Shaping a helical minibinder for a CBS domain-containing protein

The starting design was a minibinder of 66 residues, with two helices laid against a CBS domain-containing protein from Aromatoleum. The structures and binding effects described here were all predicted by computation, and none was measured.

Target sequence: MESKMQLRDILRMRNRERGLPRIRSVPPEVLLLDALKTMARHALGALVVSTRDRFIGLVTLNDVLQALSLRGAEVLAGSVDEIMNAEAIISRPDDAIEDVRRLMFERCLSHVPVIDEGRLLDVISRVDVADAAYAECQFENQLLKHYIKGWPDPDRAT

Starting binder sequence: DDRIDEALEILLGLAEDEIENVEDLIEDFRENGGDPDEIEERRRRLLRQARALLREVRRRRRRRRR

In silico complex, binder last:
Amino acid sequence: MESKMQLRDILRMRNRERGLPRIRSVPPEVLLLDALKTMARHALGALVVSTRDRFIGLVTLNDVLQALSLRGAEVLAGSVDEIMNAEAIISRPDDAIEDVRRLMFERCLSHVPVIDEGRLLDVISRVDVADAAYAECQFENQLLKHYIKGWPDPDRAT
Amino acid sequence: DDRIDEALEILLGLAEDEIENVEDLIEDFRENGGDPDEIEERRRRLLRQARALLREVRRRRRRRRR
Repeated sequence: MESKMQLRDILRMRNRERGLPRIRSVPPEVLLLDALKTMARHALGALVVSTRDRFIGLVTLNDVLQALSLRGAEVLAGSVDEIMNAEAIISRPDDAIEDVRRLMFERCLSHVPVIDEGRLLDVISRVDVADAAYAECQFENQLLKHYIKGWPDPDRAT
Repeated sequence: DDRIDEALEILLGLAEDEIENVEDLIEDFRENGGDPDEIEERRRRLLRQARALLREVRRRRRRRRR
């Protein structure tokens, strides 16, 4: 295992845009319809569920689609706390990106909260982690080619 | 009036946007010279699943209007 990139590296790249994390939170009793409107308005795939700044869970597009498939359309008339993931798997800024990618694959997670000292720092998506993990893997592969000598360069036709 | 109908409409839009975001990421990988075999396999599976769910949501919407 030679992964050296951590979730904090993803957060740092986002902060270089001078933007705040794109996190929106809703209370657990809010109607799912209103949560979906919030997701659409802000182009978000997930919302944090919280009360008075205490993190309770996540609700994601995937959670809603899965609930619809399993329980029928009646779920869409309820509140966020009826479908949210209150036992969301939590990650930390110093978690290795490759380990988080594997966990998200194994547990079928679309998003994971990043929490440090009880504070929510960000929510990252499977796409964010996959993109970062791919870039890290590509860099390591090119270093290995230079050390081995004679490895064919994939950009050169024979 | 019907909260379920409105929620289905919004959900269809969100799912379409998610598919587009995944497709944009894939194109970005290709334009930067990437060849992510493992990531491409996962991508294709995710896209098939998302499209199947979209069809199911649209089918339920039609059935309710009958």

The binder's first helix made most of the interface. Its I4, A7, L8, I10, L11 and L14 faced a largely nonpolar target surface that included L36, M39, A40, V64, L68 and L76. Farther along, binder E18 lay against target L61, and binder L25 and F29 met the target helix bearing V127, D131 and Y134. Salt bridges joined binder E6 to target K37 and, from the second helix, binder E38 to target R101. Each variant was made from the best design so far and compared with it, and replacements always refer to binder positions.

The first variant changed L to E at position 11, and the result was a large predicted loss. The leucine had rested on target L36 and V64, whereas the glutamate variant had no reliable pose. Burying a carboxylate among hydrocarbon side chains strips away its water and offers nothing in return, which probably explains the damage.

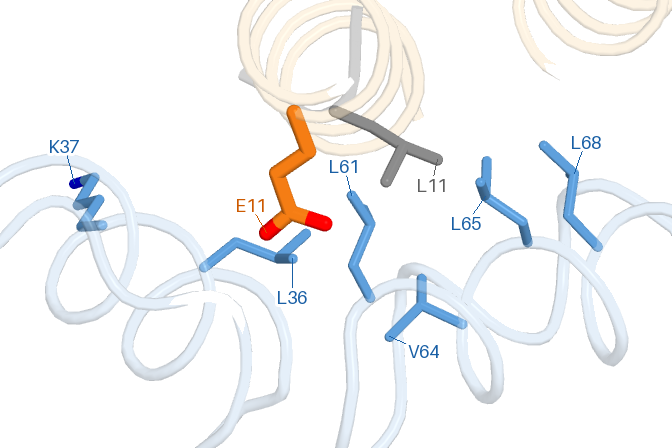
L to E at position 11, overlaid on the earlier pose near target L36, L61, V64 and L65, with the old side chain gray, the new one orange and target residues blue. In every panel, a dashed line is a polar contact in that particular model; the discussion ignores those that don't recur across predictions.

A to D at position 7, together with L to M at position 25, was strongly disfavored by the calculation. Binder A7 had touched target L76, and binder L25 had lain across target V127 and D131. The variant could not be placed with confidence. A charge beside L76 is a plausible culprit, but the two replacements were not separated.

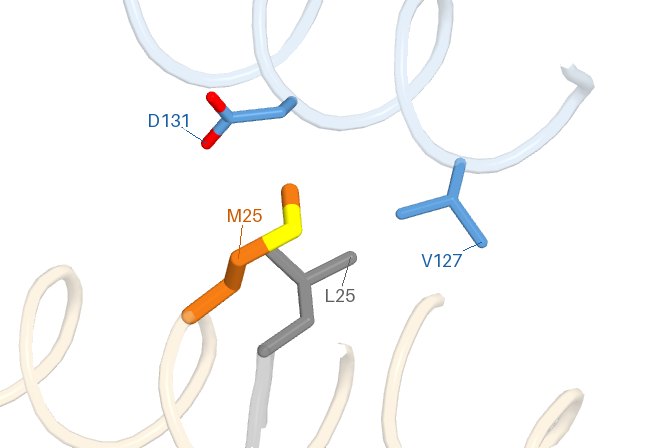
L to M at position 25, overlaid on the earlier pose beside target V127 and D131.

The next pair, L to V at position 14 and E to Y at position 18, was predicted to be very damaging. Binder L14 had reached target M39, A40 and L61, with binder E18 also against L61, and no dependable pose survived. Valine may have been too short, or the tyrosine ring may have fitted poorly.

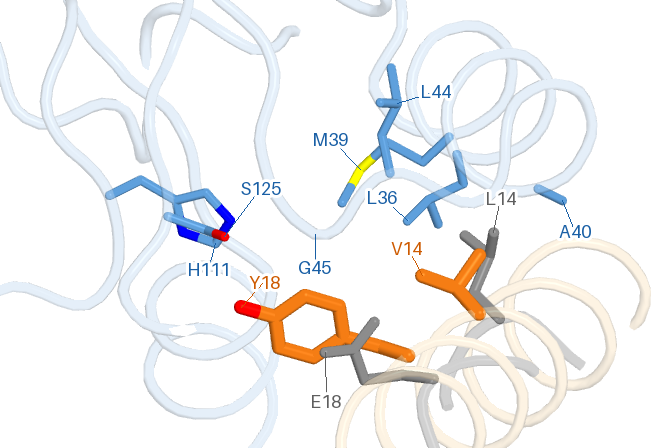
L to V at position 14 and E to Y at position 18, with target residues including L36, M39, A40 and L44.

E to M at position 18, on its own, was far inferior by the score. A nonpolar side chain might seem a natural partner for target L61, yet the binding pose became uncertain. The contacts did not explain why. Both variants that removed this glutamate had now fared badly, so the valine need not have caused the preceding loss.

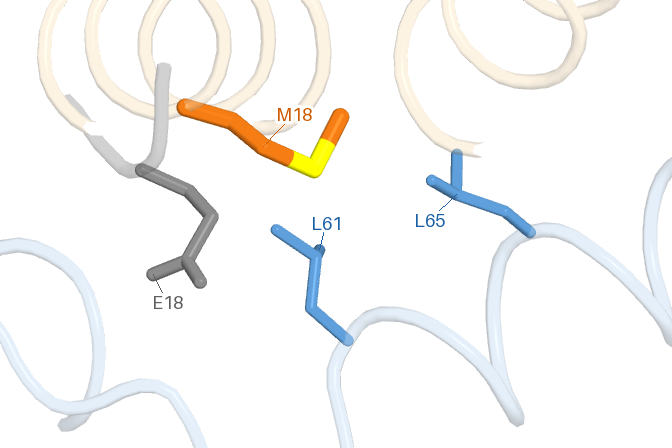
E to M at position 18, near target L61 and L65.

Changing L to F at position 11 and R to A at position 60 gave a predicted loss. The phenylalanine kept the contacts with target L36 and V64 and added L61, L65 and L68, while the alanine gave up the arginine's faint touch on target A73. The pose shifted, and binder A7 came against target L33. Perhaps the rigid ring could be housed only by moving the helix, though the lost arginine may also have mattered. Touching more residues did not guarantee a better design.

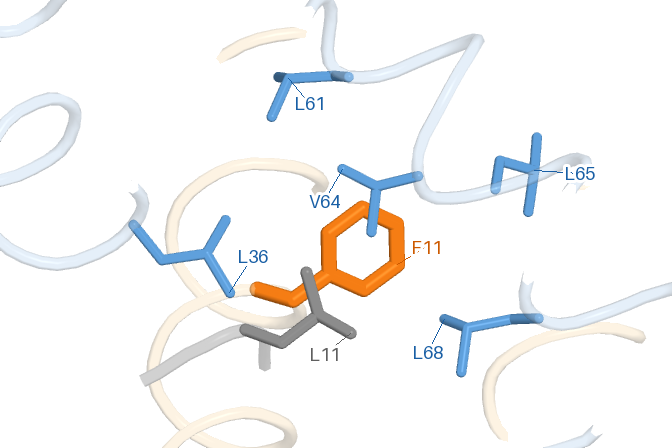
L to F at position 11, among target L36, L61, V64, L65 and L68.

A variant with E to L at position 6 and L to M at position 14 was predicted to be tolerated, with no real gain. Binder L6 still lay on target L33 but could not form the salt bridge to K37. The methionine covered target M39, A40 and L61 just as leucine had, and binder N32 gained a hydrogen bond to target Q138. The salt bridge therefore looked dispensable, at least in this combination.

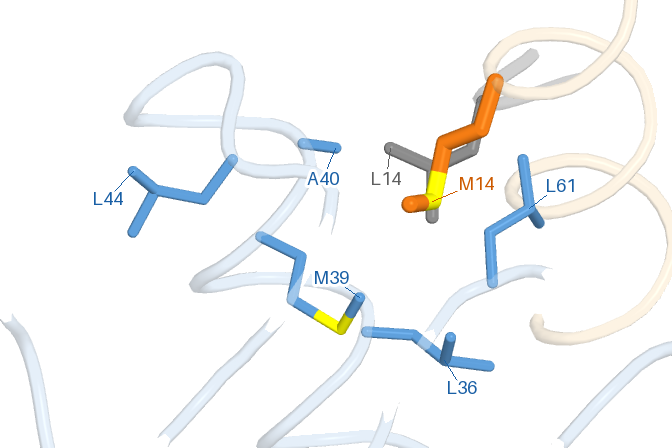
L to M at position 14, beside target L36, M39, A40 and L61.

L to I at position 25 was favored by the calculation, and this variant became the best design so far. Leucine had touched both target V127 and D131, whereas isoleucine met only V127. Moving the branch closer to the backbone may have preserved the nonpolar contact while drawing hydrocarbon away from a charged group that prefers water or a polar partner.

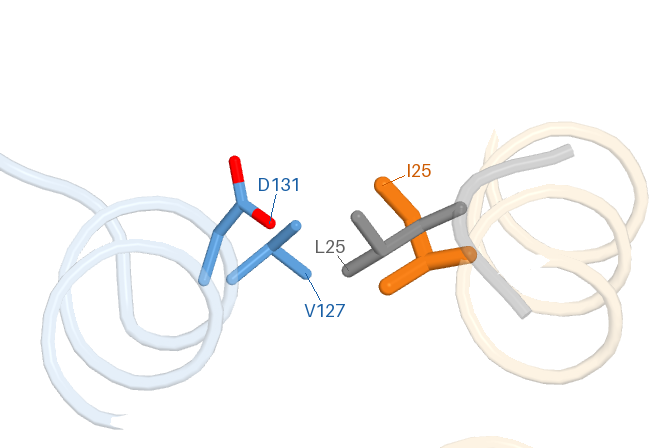
L to I at position 25, next to target V127 and D131.

With I25 in place, I to Y at position 39 and R to Y at position 43 made little predicted difference. Binder I39 had only grazed target A130, and the larger tyrosine lay against both R126 and A130. Position 43 made no lasting contact with either side chain. Binder N32 picked up a hydrogen bond to target Y134, but the pair was not kept.

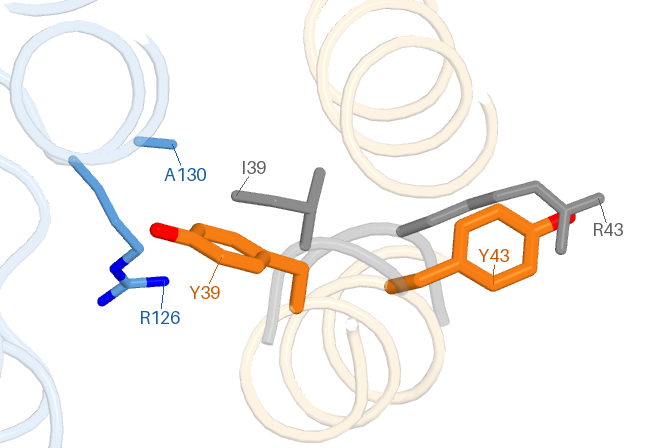
I to Y at position 39 and R to Y at position 43, with target R126 and A130.

L to I at position 14, combined with D to N at position 28, was predicted to be harmful. The isoleucine held on to target A40 and L61 but touched L36 in place of M39. Neither residue at position 28 engaged the target steadily in this comparison. One possible reading is that position 14 needs the reach of leucine or methionine, and that the early branching of isoleucine and valine suits it less well, although none of these was tested alone.

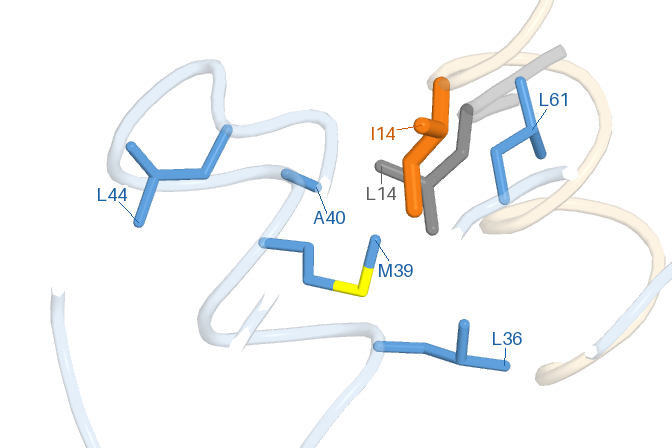
L to I at position 14, near target L36, M39, A40 and L61.

A large predicted loss followed from I to Y at position 4 with Q to N at position 49. Binder I4 had nestled against target A73, E74 and A77, and binder Q49 had lain on target L65. The variant had no trustworthy pose. The ring may have been too bulky for that shallow site, or asparagine too short to reach L65.

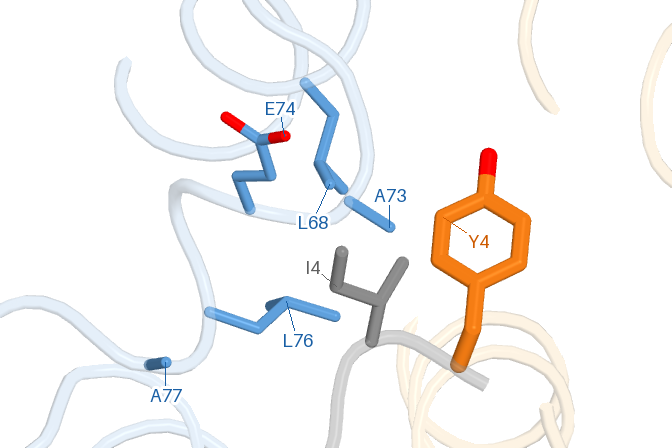
I to Y at position 4, beside target A73, E74, L76 and A77.

I to Y at position 39 was then tried alone, and it was about level by the score. Again a glancing contact with target A130 became fuller packing on R126 and A130. There was evidently room for the ring but no clear reward, and the best design so far remained the one with only I25 added.

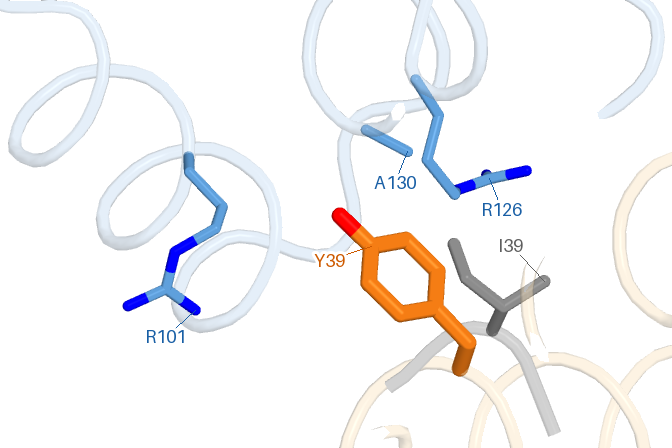
I to Y at position 39, near target R101, R126 and A130.

D to R at position 24, together with I to Y at position 39, was predicted to be advantageous, and both were carried forward. The aspartate had made no stable contact, but the arginine formed a salt bridge with target D131. Binder Y39 lay on target A130, and binder I4 gained a contact with target L76. Since the tyrosine alone had been neutral, the arginine most likely made the difference, by putting a long, positive side chain within reach of an acidic one. Whether it needed the tyrosine was not tested.

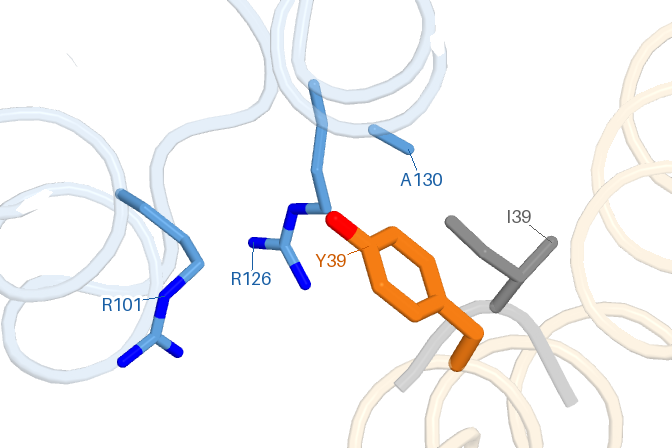
I to Y at position 39 in the variant that also carried R24, with target R101, R126 and A130.

R to E at position 3 was predicted to be harmless but no better, and it was not retained. Both side chains leaned on target L33, although binder I4 lost touch with target E74. Indifference to a charge reversal suggests that this contact used the hydrocarbon stem that the two residues share.

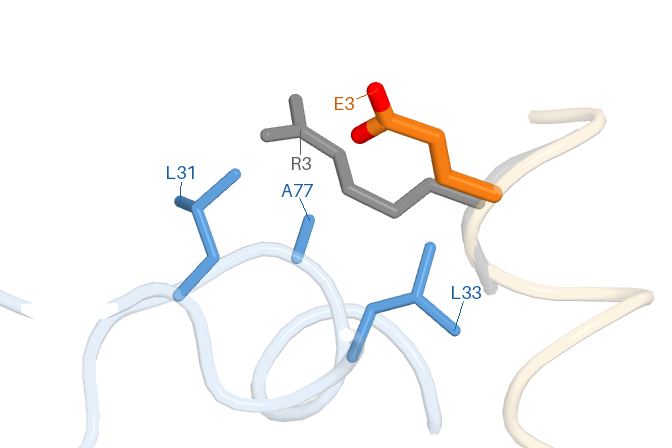
R to E at position 3, near target L31, L33 and A77.

L to M at position 11 with D to N at position 28 brought a predicted gain, and this became the best design so far. By this stage, binder L11 had been touching target L61, V64 and L65. Methionine kept those and also reached L36 and L76. Position 28 lay on target Y134 before and after, while binder L53 lost contact with target L68. A flexible, nonpolar chain may fill this site without the charge of glutamate or the rigid bulk of phenylalanine. Still, removing the negative charge at position 28 may have contributed, so the credit belongs to the pair.

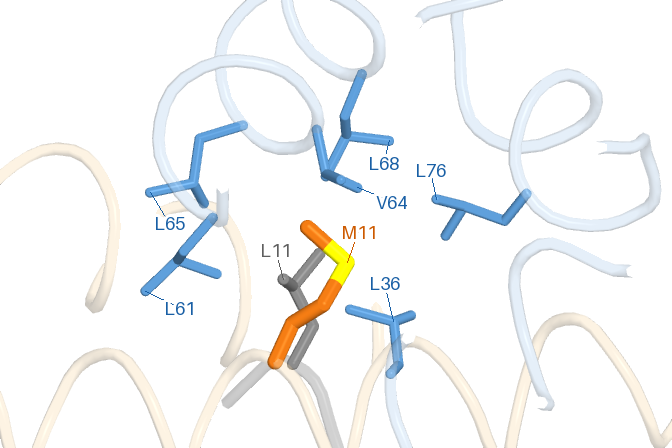
L to M at position 11, surrounded by target L36, L61, V64, L65, L68 and L76.

The calculation was indifferent to R to Y at position 43 with V to I at position 57. Neither position held a steady contact with the target before or after, which fits the lack of effect, and neither replacement was kept.

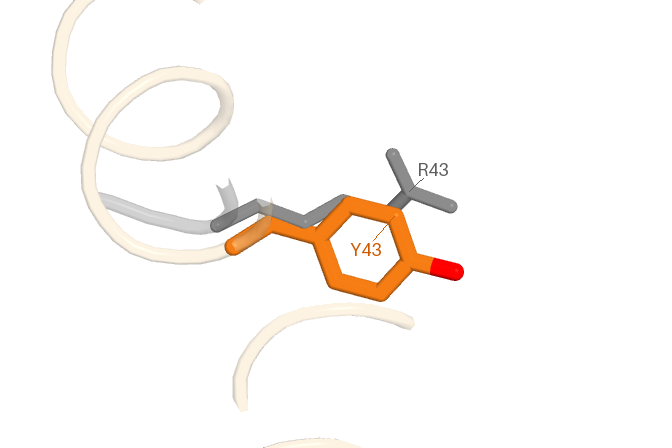
R to Y at position 43, with no target residue near enough to be drawn.

N to V at position 28 and Q to M at position 49 together were disfavored by the calculation. The valine still met target Y134 and the methionine still met target L65, but binder N32 lost its backbone hydrogen bond to target N141. The added nonpolar character found no new partners and may have disturbed a neighboring polar contact.

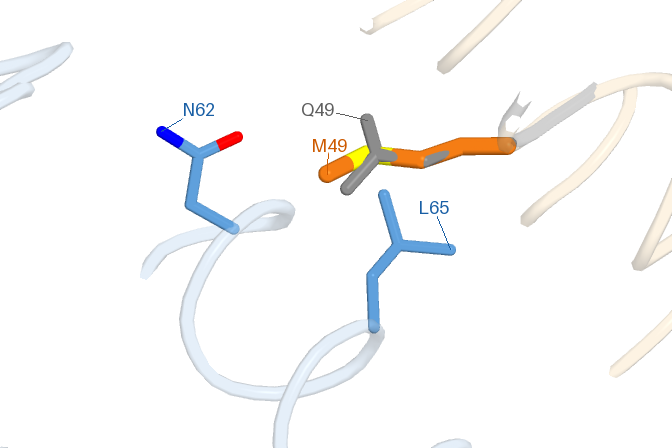
Q to M at position 49, beside target N62 and L65.

D to G at position 37 with L to E at position 46 left the prediction essentially unchanged, and the variant was set aside. Neither position touched the target consistently, but their neighbors rearranged. Binder Y39 moved from target A130 to F105, and binder R42 packed against F105 and hydrogen-bonded to its backbone, while binder E38 lost its salt bridge to target R101. These changes may have offset one another.

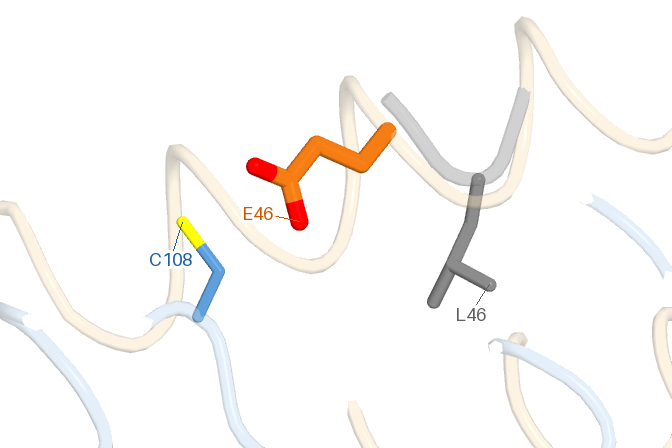
L to E at position 46, near target C108.

The best design overall carried five replacements: L to M at position 11, D to R at position 24, L to I at position 25, D to N at position 28 and I to Y at position 39. It was far superior to the start by the score, and its interface was predicted with confidence.

Final binder sequence: DDRIDEALEIMLGLAEDEIENVERIIENFRENGGDPDEYEERRRRLLRQARALLREVRRRRRRRRR

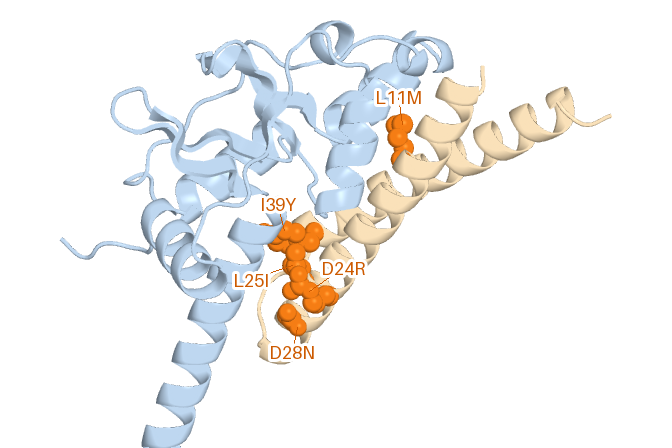
The final complex, with the target pale blue, the binder pale orange and the side chains that differ from the start as orange spheres.

For this target, the predictions favor a binder whose first helix lays nonpolar side chains at positions 4, 7, 8, 10, 11 and 14 along the surface around target L36, L61, V64 and L76. The best arrangement had isoleucine at 4, a small alanine at 7, flexible methionine at 11 and leucine at 14, where methionine also appeared acceptable. Farther along, they favor isoleucine at 25 against target V127 and arginine at 24 opposite target D131, with polar asparagines at 28 and 32 beside target Y134. The second helix adds Y39 on target A130 and Q49 on target L65, while binder positions 3, 6 and 43 seem permissive.

The clearest things to avoid, according to the predictions, are burying a negative charge at position 11 and exchanging the glutamate at 18 for a nonpolar residue. Variants with several replacements also caution, less firmly, against aspartate at 7, aromatic rings at 4 or 11, valine or isoleucine at 14, and making 28 and 49 nonpolar together.